Scientist: The target is the CRISPR-associated endonuclease Cas2 from a Micrarchaeota archaeon, and the binder is a nanobody.

Target sequence: MQILYLYDIKARNKREFNRVKRSFYYHLNKLALKRSSFRTKSALLIDGTKEQLLDAFFKRFGNKVEVYKVVAKSVEMF

Starting nanobody: QVQLAETGGGLVQPGGARTLSCAASESDILILTAGWYRQAPGKPRELVAEIKVGGSKKYGDSLKGRFTISRDNAANTVNLQMNNLAPEDTALYYCNAYILKPEEGDNYWGQGTQVTVSS

Predicted complex (target, then binder):
């Protein structure tokens, strides 16, 4: 099982955007995810065993980061 | 306010075992990196064990494989199993954790729990 997280930083102004972006990516890096998990800008492809960790991580940012979680059997890249 | 609470200290005989536990006071948090440190009187604080959120572990050189760190993310706890304890393990043991709260992270230290290994 694979999970695709699509996320977007939702800030009202430039200063808040930069603050949230800095904190978000700083802490995302601390999760020590495989480099291959980062697909495109704002997209993470994660093994299902890490679902609870990523859900908890995104919840720390509340409505400042909009997240779509897609559960898939497989994902192909061309 | 997040607080870290250590439990499991006390008096133990040489060769004995102890499990130290560190619990965070709040549930709306994510513990990223956590670890145990110790300090004996008159000595500098030293790393005992560290565990990262991804599962990677690191141990202090003087422990010779006697200690094991683990984490329970559901309980927000970080545990240290200590085996074959010796008098040189007598120290105040501190929990440290880098904790992500809503949108920000910081380091927190516990107050420490005393482990005393008597001959």
């Amino acid at each position: 099982m694979q999970i695709l997280y699509l996320y977007d930083i939702k800030a009202r102004n430039k200063r808040e955007f930069n603050r949230v972006k800095r904190s978000f990516y700083y802490h995302l890096n601390k999760l020590a995810l495989k480099r291959s998990s980062f697909r495109t800008k704002s997209a993470l492809l994660i093994d299902g065993t890490k679902e609870q960790l990523l859900d908890a991580f995104f919840k720390r940012f509340g409505n400042k980061v909009e997240v779509y979680k897609v559960v898939a059997k497989s994902v192909e890249m061309f | 306010q997040v607080q870290l609470a250590e439990t499991g200290g006390g008096l133990v005989q040489p060769g004995g075992a102890r499990t130290l536990s560190c619990a965070a006071s709040e549930s709306d948090i994510l513990i990223l990196t956590a670890g145990w440190y110790r300090q004996a009187p008159g000595k500098p604080r030293e790393l005992v064990a560290e565990i990262k959120v991804g599962g990677s572990k690191k141990y202090g050189d003087s422990l010779k494989g006697r200690f094991t760190i683990s984490r329970d993310n559901a309980a927000n706890t970080v545990n240290l199993q200590m085996n074959n304890l010796a008098p040189e393990d007598t120290a105040l043991y501190y929990c440290n954790a880098y904790i992500l709260k809503p949108e920000e992270g910081d380091n927190y230290w516990g107050q420490g729990t005393q482990v005393t290994v008597s001959s």

Where does the nanobody sit?

Colleague: On a mostly helical site, where target L31, L53, A56, F57 and F61 offer hydrophobic surface beside H27 and the basic R19, K30, R60 and K64. All structures and outcomes here are computed, not measured. Numbering runs sequentially along each chain, without an antibody scheme.

Scientist: Binder G54, in CDR2, just grazes target L31. Can G54N be regarded as beneficial for engaging the target?

Colleague: Yes, it is predicted to be beneficial. Asparagine rests against target A32, probably adding surface that glycine cannot supply. This candidate becomes the parent sequence.

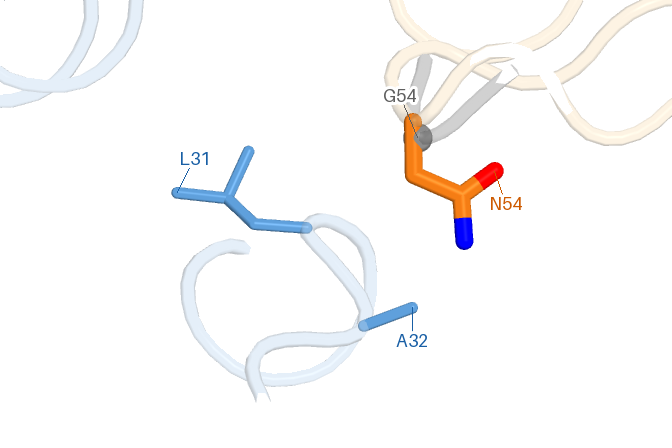
G54N beside target L31 and A32, with the old side chain gray, the new one orange and target residues blue. Throughout, dashed lines are the polar contacts of just the one model drawn; the text goes by what most predictions agree on, which may be fewer bonds.

Scientist: Binder L32, in CDR1, lies against target K30. Does L32S hurt binding?

Colleague: Yes, predicted binding suffers badly, and no reliable pose emerges. Serine is probably too small and polar to replace leucine along the lysine's hydrocarbon stem.

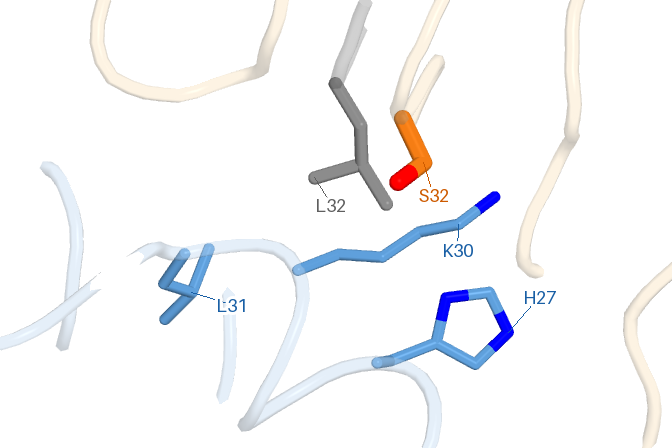
L32S with target H27, K30 and L31.

Scientist: Binder Y98, in CDR3, hydrogen-bonds to target H27 and leans on H27 and K30. Does Y98E make the binder stickier?

Colleague: No, far less sticky in the prediction, with no dependable placement. Losing the ring's packing may contribute, and glutamate apparently fails to compensate despite the nearby lysine.

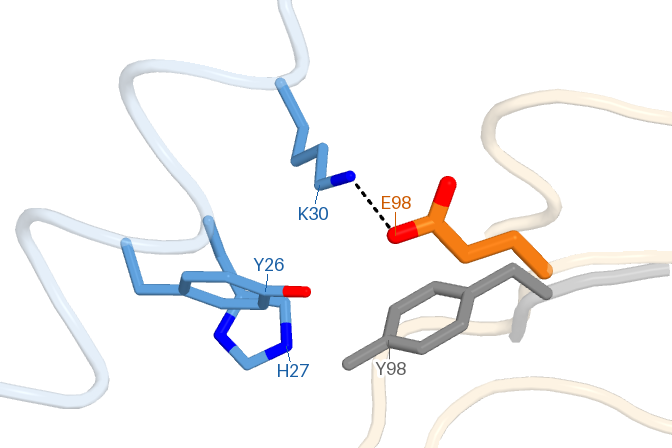
Y98E with target Y26, H27 and K30.

Scientist: In CDR1, D28 hydrogen-bonds through backbone with target R60, I29 brushes R60, and L30 nestles against target L53, A56, F57 and R60. Would D28Y, I29D and L30F together be a gain or a loss?

Colleague: A large predicted loss, leaving the pose uncertain. Adding bulky rings and moving a charge could disrupt the loop, but I cannot single out one mutation.

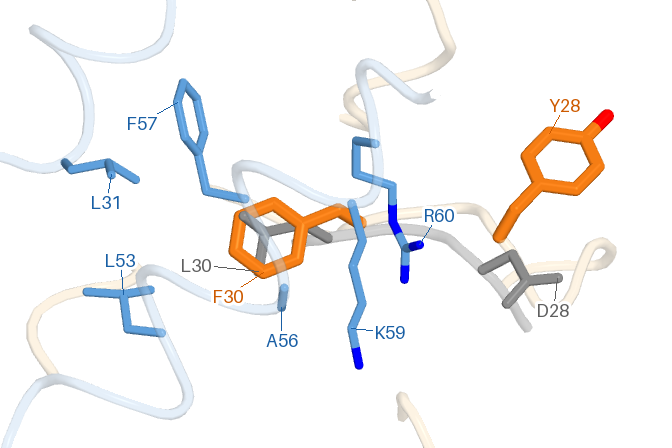
L30F and D28Y with target L53, A56, F57 and R60.

Scientist: Binder E103, in CDR3, forms salt bridges with target R19 and K64, makes hydrogen bonds involving backbone with S23 and R60, and lies against F61 and K64. Give me a call on E103P: keep, cut, or indifferent?

Colleague: Cut; modelled binding worsens sharply, with no credible pose. Proline has neither the charge nor a backbone NH, so it probably dismantles that network.

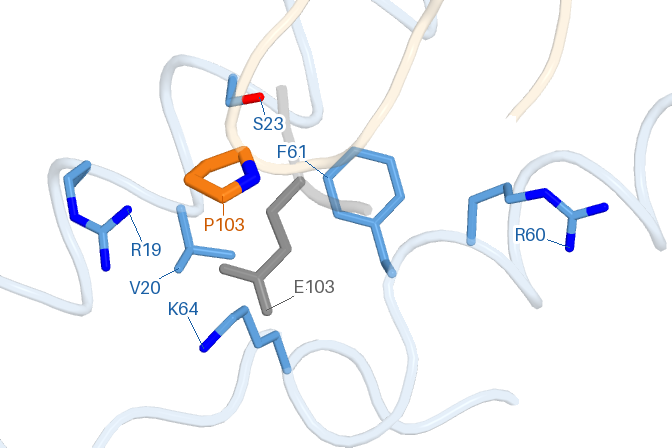
E103P with target R19, S23, R60, F61 and K64.

Scientist: Binder N54 rests on target A32, Y98 engages H27 and K30, and P102 in CDR3 skims R60. Would N54D, Y98D and P102D together strengthen the grip?

Colleague: Yes, they strengthen predicted binding, and this becomes the parent sequence. D98 forms a salt bridge with target K30, while D54 and D102 only graze A32 and R60. Binder E104 picks up a bridge to target R19, though binder L30 loses its packing with A56 and L32 with K30. Extra negative charge plausibly suits this basic site, but no single mutation can take the credit.

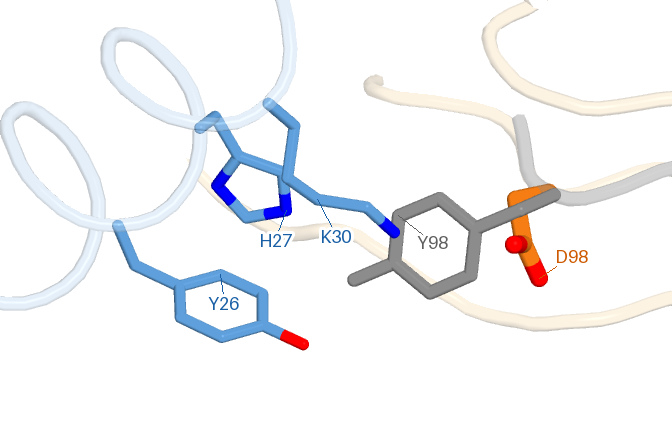
Y98D with target Y26, H27 and K30.

Scientist: Binder D54 has only slight contact with target A32. Can going back with D54N be considered beneficial?

Colleague: No, it is predicted to be inconsequential. Asparagine lightly brushes target L31 and A32, so charge here seems to matter little. The parent sequence keeps D54.

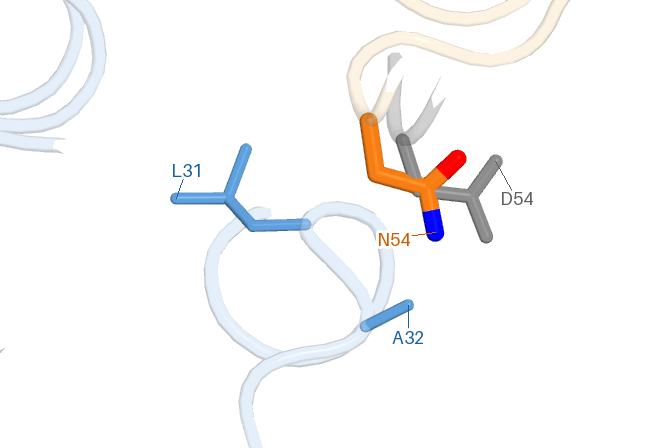
D54N with target L31 and A32.

Scientist: Binder L32 now only skims target H27, K30 and L31. Does L32V hurt binding?

Colleague: Yes, it hurts predicted binding severely. Valine does settle against target K30, so the contacts don't explain the drop. Given the serine result, leucine's length and shape may help support the loop.

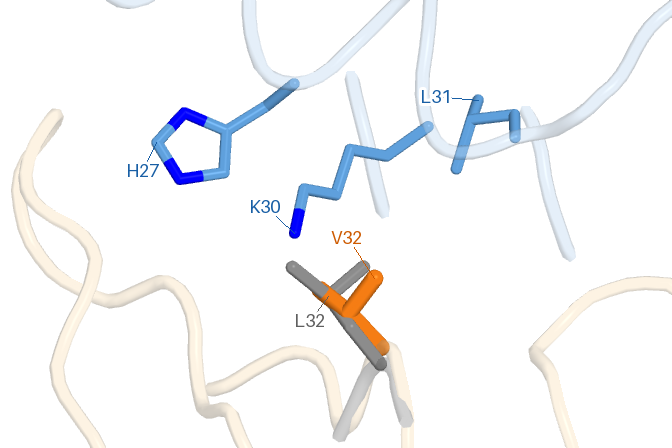
L32V with target H27, K30 and L31.

Scientist: Binder I29 and D102 each graze target R60, while E103 bridges R19 and K64. Do I29Y, D102N and E103K together make the binder stickier?

Colleague: No, it is expected to be much less sticky, and no trustworthy pose appears. A lysine facing target R19 and K64 could be repelled, although the other mutations may contribute.

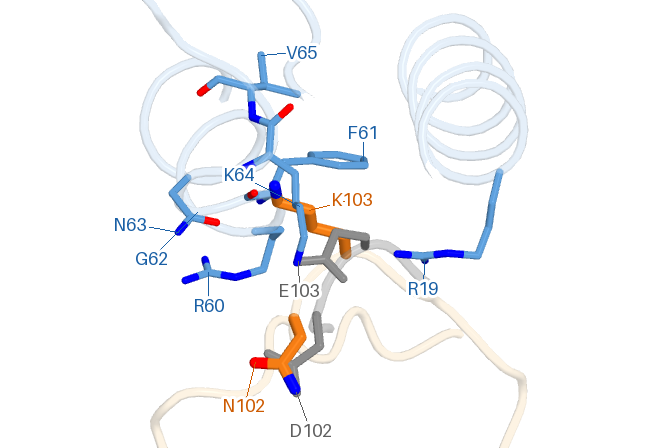
E103K and D102N laid onto the parent's pose, with target R19, R60, F61 and K64.

Scientist: E103 keeps its salt bridges and hydrogen bonds in this more acidic parent sequence. Would E103P be a gain or a loss here?

Colleague: Again a large predicted loss, without a convincing pose. The added aspartates apparently cannot stand in for this glutamate.

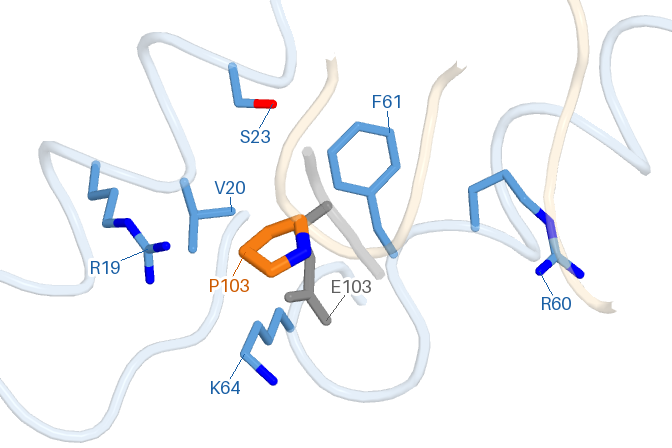
E103P in the more acidic binder, with target R19, S23, R60, F61 and K64.

Scientist: Binder V53, in CDR2, sits against target L31 and L53, D102 brushes R60, and E104 bridges R19. What is your call on V53L, D102N and E104S together?

Colleague: Cut; computed binding falls steeply and the placement is unresolved. Leucine might crowd the hydrophobic contact, and the other mutations remove negative charge, but their effects cannot be separated.

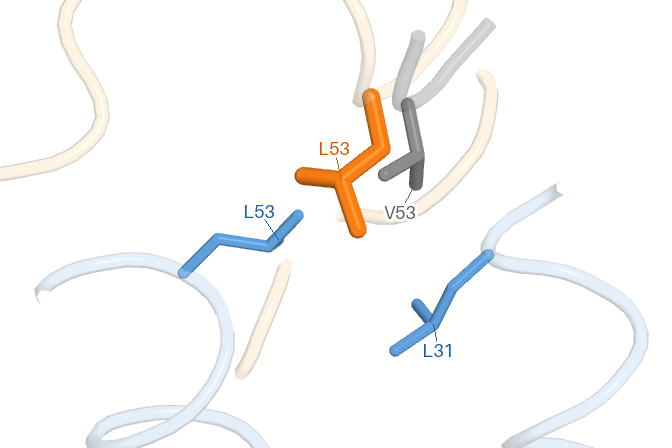
V53L with target L31 and L53.

Scientist: Binder E104, in CDR3, pairs with target R19. Would E104D strengthen the grip?

Colleague: No, it weakens the modelled grip. The salt bridge disappears, and aspartate merely grazes target S23 and H27. The charge is unchanged, so the shorter reach is the likely cause.

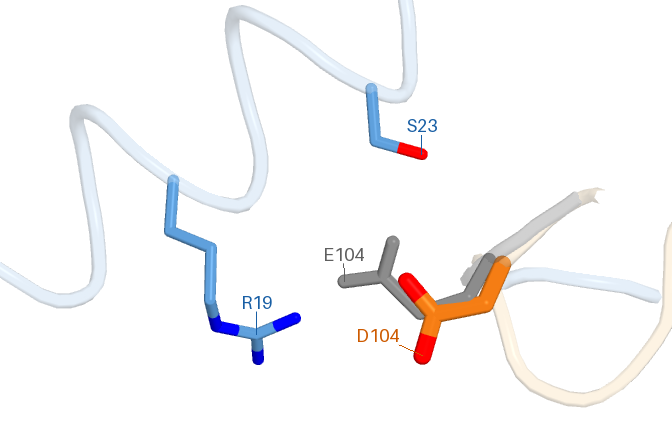
E104D with target R19 and S23.

Scientist: Binder L100, in CDR3, tucks among target H27, F57, R60 and F61. Can L100Y be regarded as beneficial?

Colleague: No, it is predicted to be highly detrimental, with no reliable pose. A larger, rigid ring bearing a hydroxyl probably fits poorly in that space.

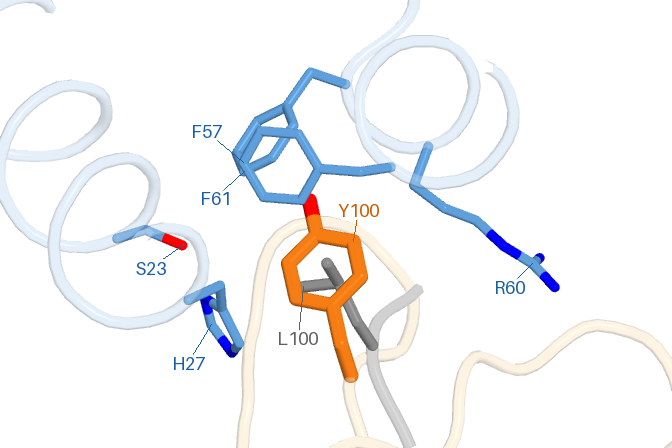
L100Y with target H27, F57, R60 and F61.

Scientist: Binder D98 has its salt bridge to target K30. Does restoring tyrosine with D98Y hurt binding?

Colleague: No, it helps in the prediction, and this candidate becomes the parent sequence. Tyrosine regains its hydrogen bond to target H27 and its packing with H27 and K30. Binder L30 again meets target A56, and L32 meets K30. The ring seems worth more than the bridge, suggesting that the earlier triple mutation gained despite Y98D. Why aspartate is tolerated where glutamate is not remains unclear, as their backgrounds differ.

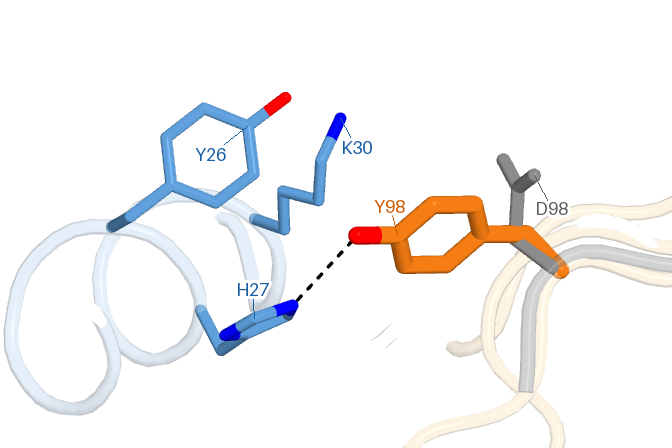
D98Y with target Y26, H27 and K30.

Scientist: Binder I29 makes only glancing contact with target R60. Does I29D alone make the binder stickier?

Colleague: No, far less sticky, as modelled. Aspartate finds no lasting target contact, though binder D54 now rests on target A32. The contacts hardly explain such a drop; isoleucine may help hold CDR1 in shape.

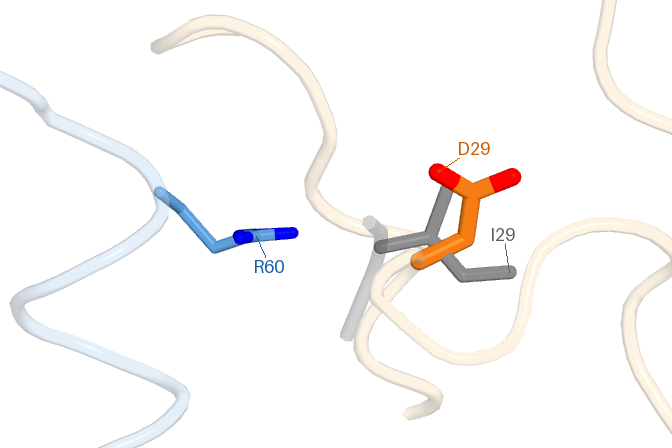
I29D with target R60.

Scientist: Back to binder L100, enclosed by target H27, F57, R60 and F61. Would L100N be a gain or a loss?

Colleague: A large predicted loss, with no dependable pose. Asparagine is near leucine's size but polar, a likely mismatch for the phenylalanines. Together with the tyrosine result, this suggests that both shape and hydrophobicity matter.

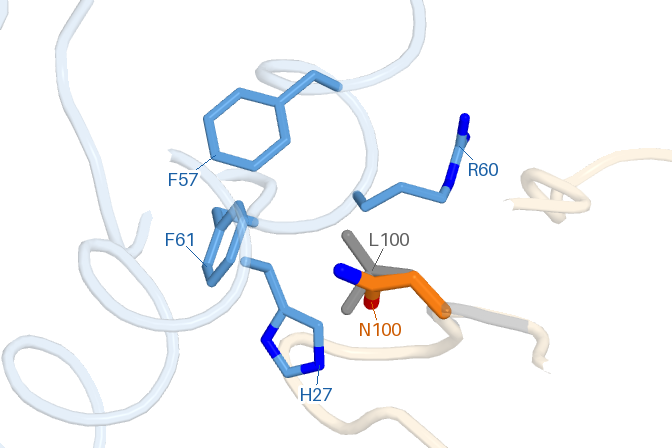
L100N laid onto the parent's pose, with target H27, F57, R60 and F61.

Scientist: Binder L30 fits against target L53, A56, F57 and R60. Keep, cut, or indifferent on L30Y?

Colleague: Cut; predicted binding worsens greatly. Tyrosine lies against target L31, A56, F57 and R60 and hydrogen-bonds to the backbone of L53. Those contacts look reasonable and don't explain the result, though fitting the larger ring may strain the loop.

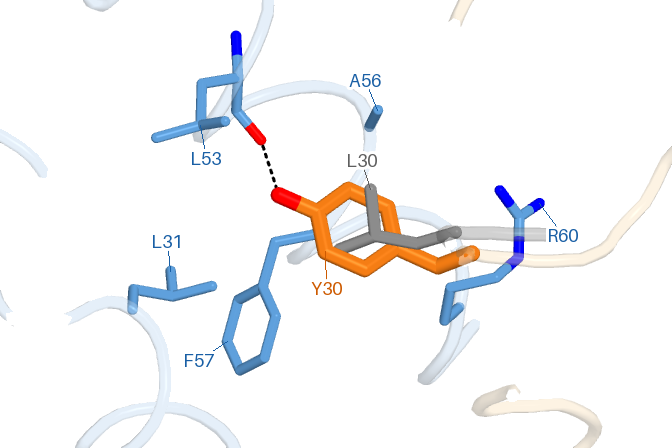
L30Y with target L31, L53, A56, F57 and R60.

Scientist: Which design comes out best overall?

Colleague: The one from the D98Y step, which differs from the start only by G54D and P102D. It is predicted to bind far better than the starting nanobody, with a confidently modelled interface. Neither changed residue is a main contact, so the source of that gain is uncertain.

Final sequence: QVQLAETGGGLVQPGGARTLSCAASESDILILTAGWYRQAPGKPRELVAEIKVDGSKKYGDSLKGRFTISRDNAANTVNLQMNNLAPEDTALYYCNAYILKDEEGDNYWGQGTQVTVSS

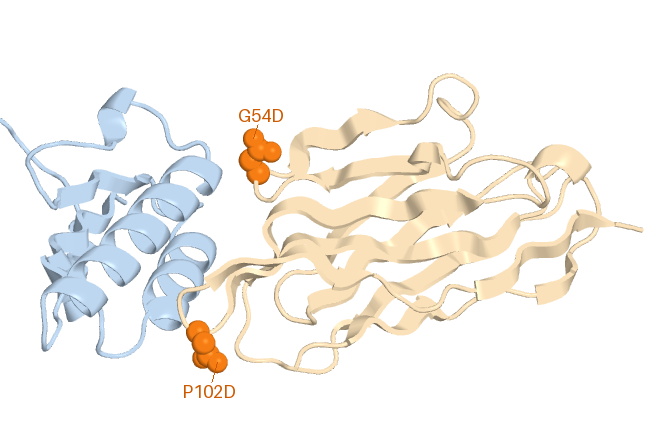
The whole final complex, with the target pale blue, the binder pale orange and the side chains that differ from the start as orange spheres.

Scientist: So what does this target want from a binder?

Colleague: The predictions favor aliphatic side chains on its hydrophobic surface: binder L30 against target L53, A56 and F57, L100 against F57 and F61, and V53 against L31 and L53. They prefer leucine at binder position 32 beside target K30, and tyrosine at 98 for H27 and K30.

For the basic residues, they favor glutamate at binder 103 to bridge target R19 and K64, and at 104 to reach R19, with binder D28 hydrogen-bonding to target R60. Binder position 54 accepts asparagine or aspartate, and aspartate at 102 belongs to the best design, though it is never tested alone.

They argue against tyrosine at binder 30 or 100, asparagine at 100, smaller residues at 32, proline at 103 and a shorter acid at 104. Negative charge needs careful placement even on this basic site, since aspartate at 29 and glutamate at 98 both carry heavy predicted costs.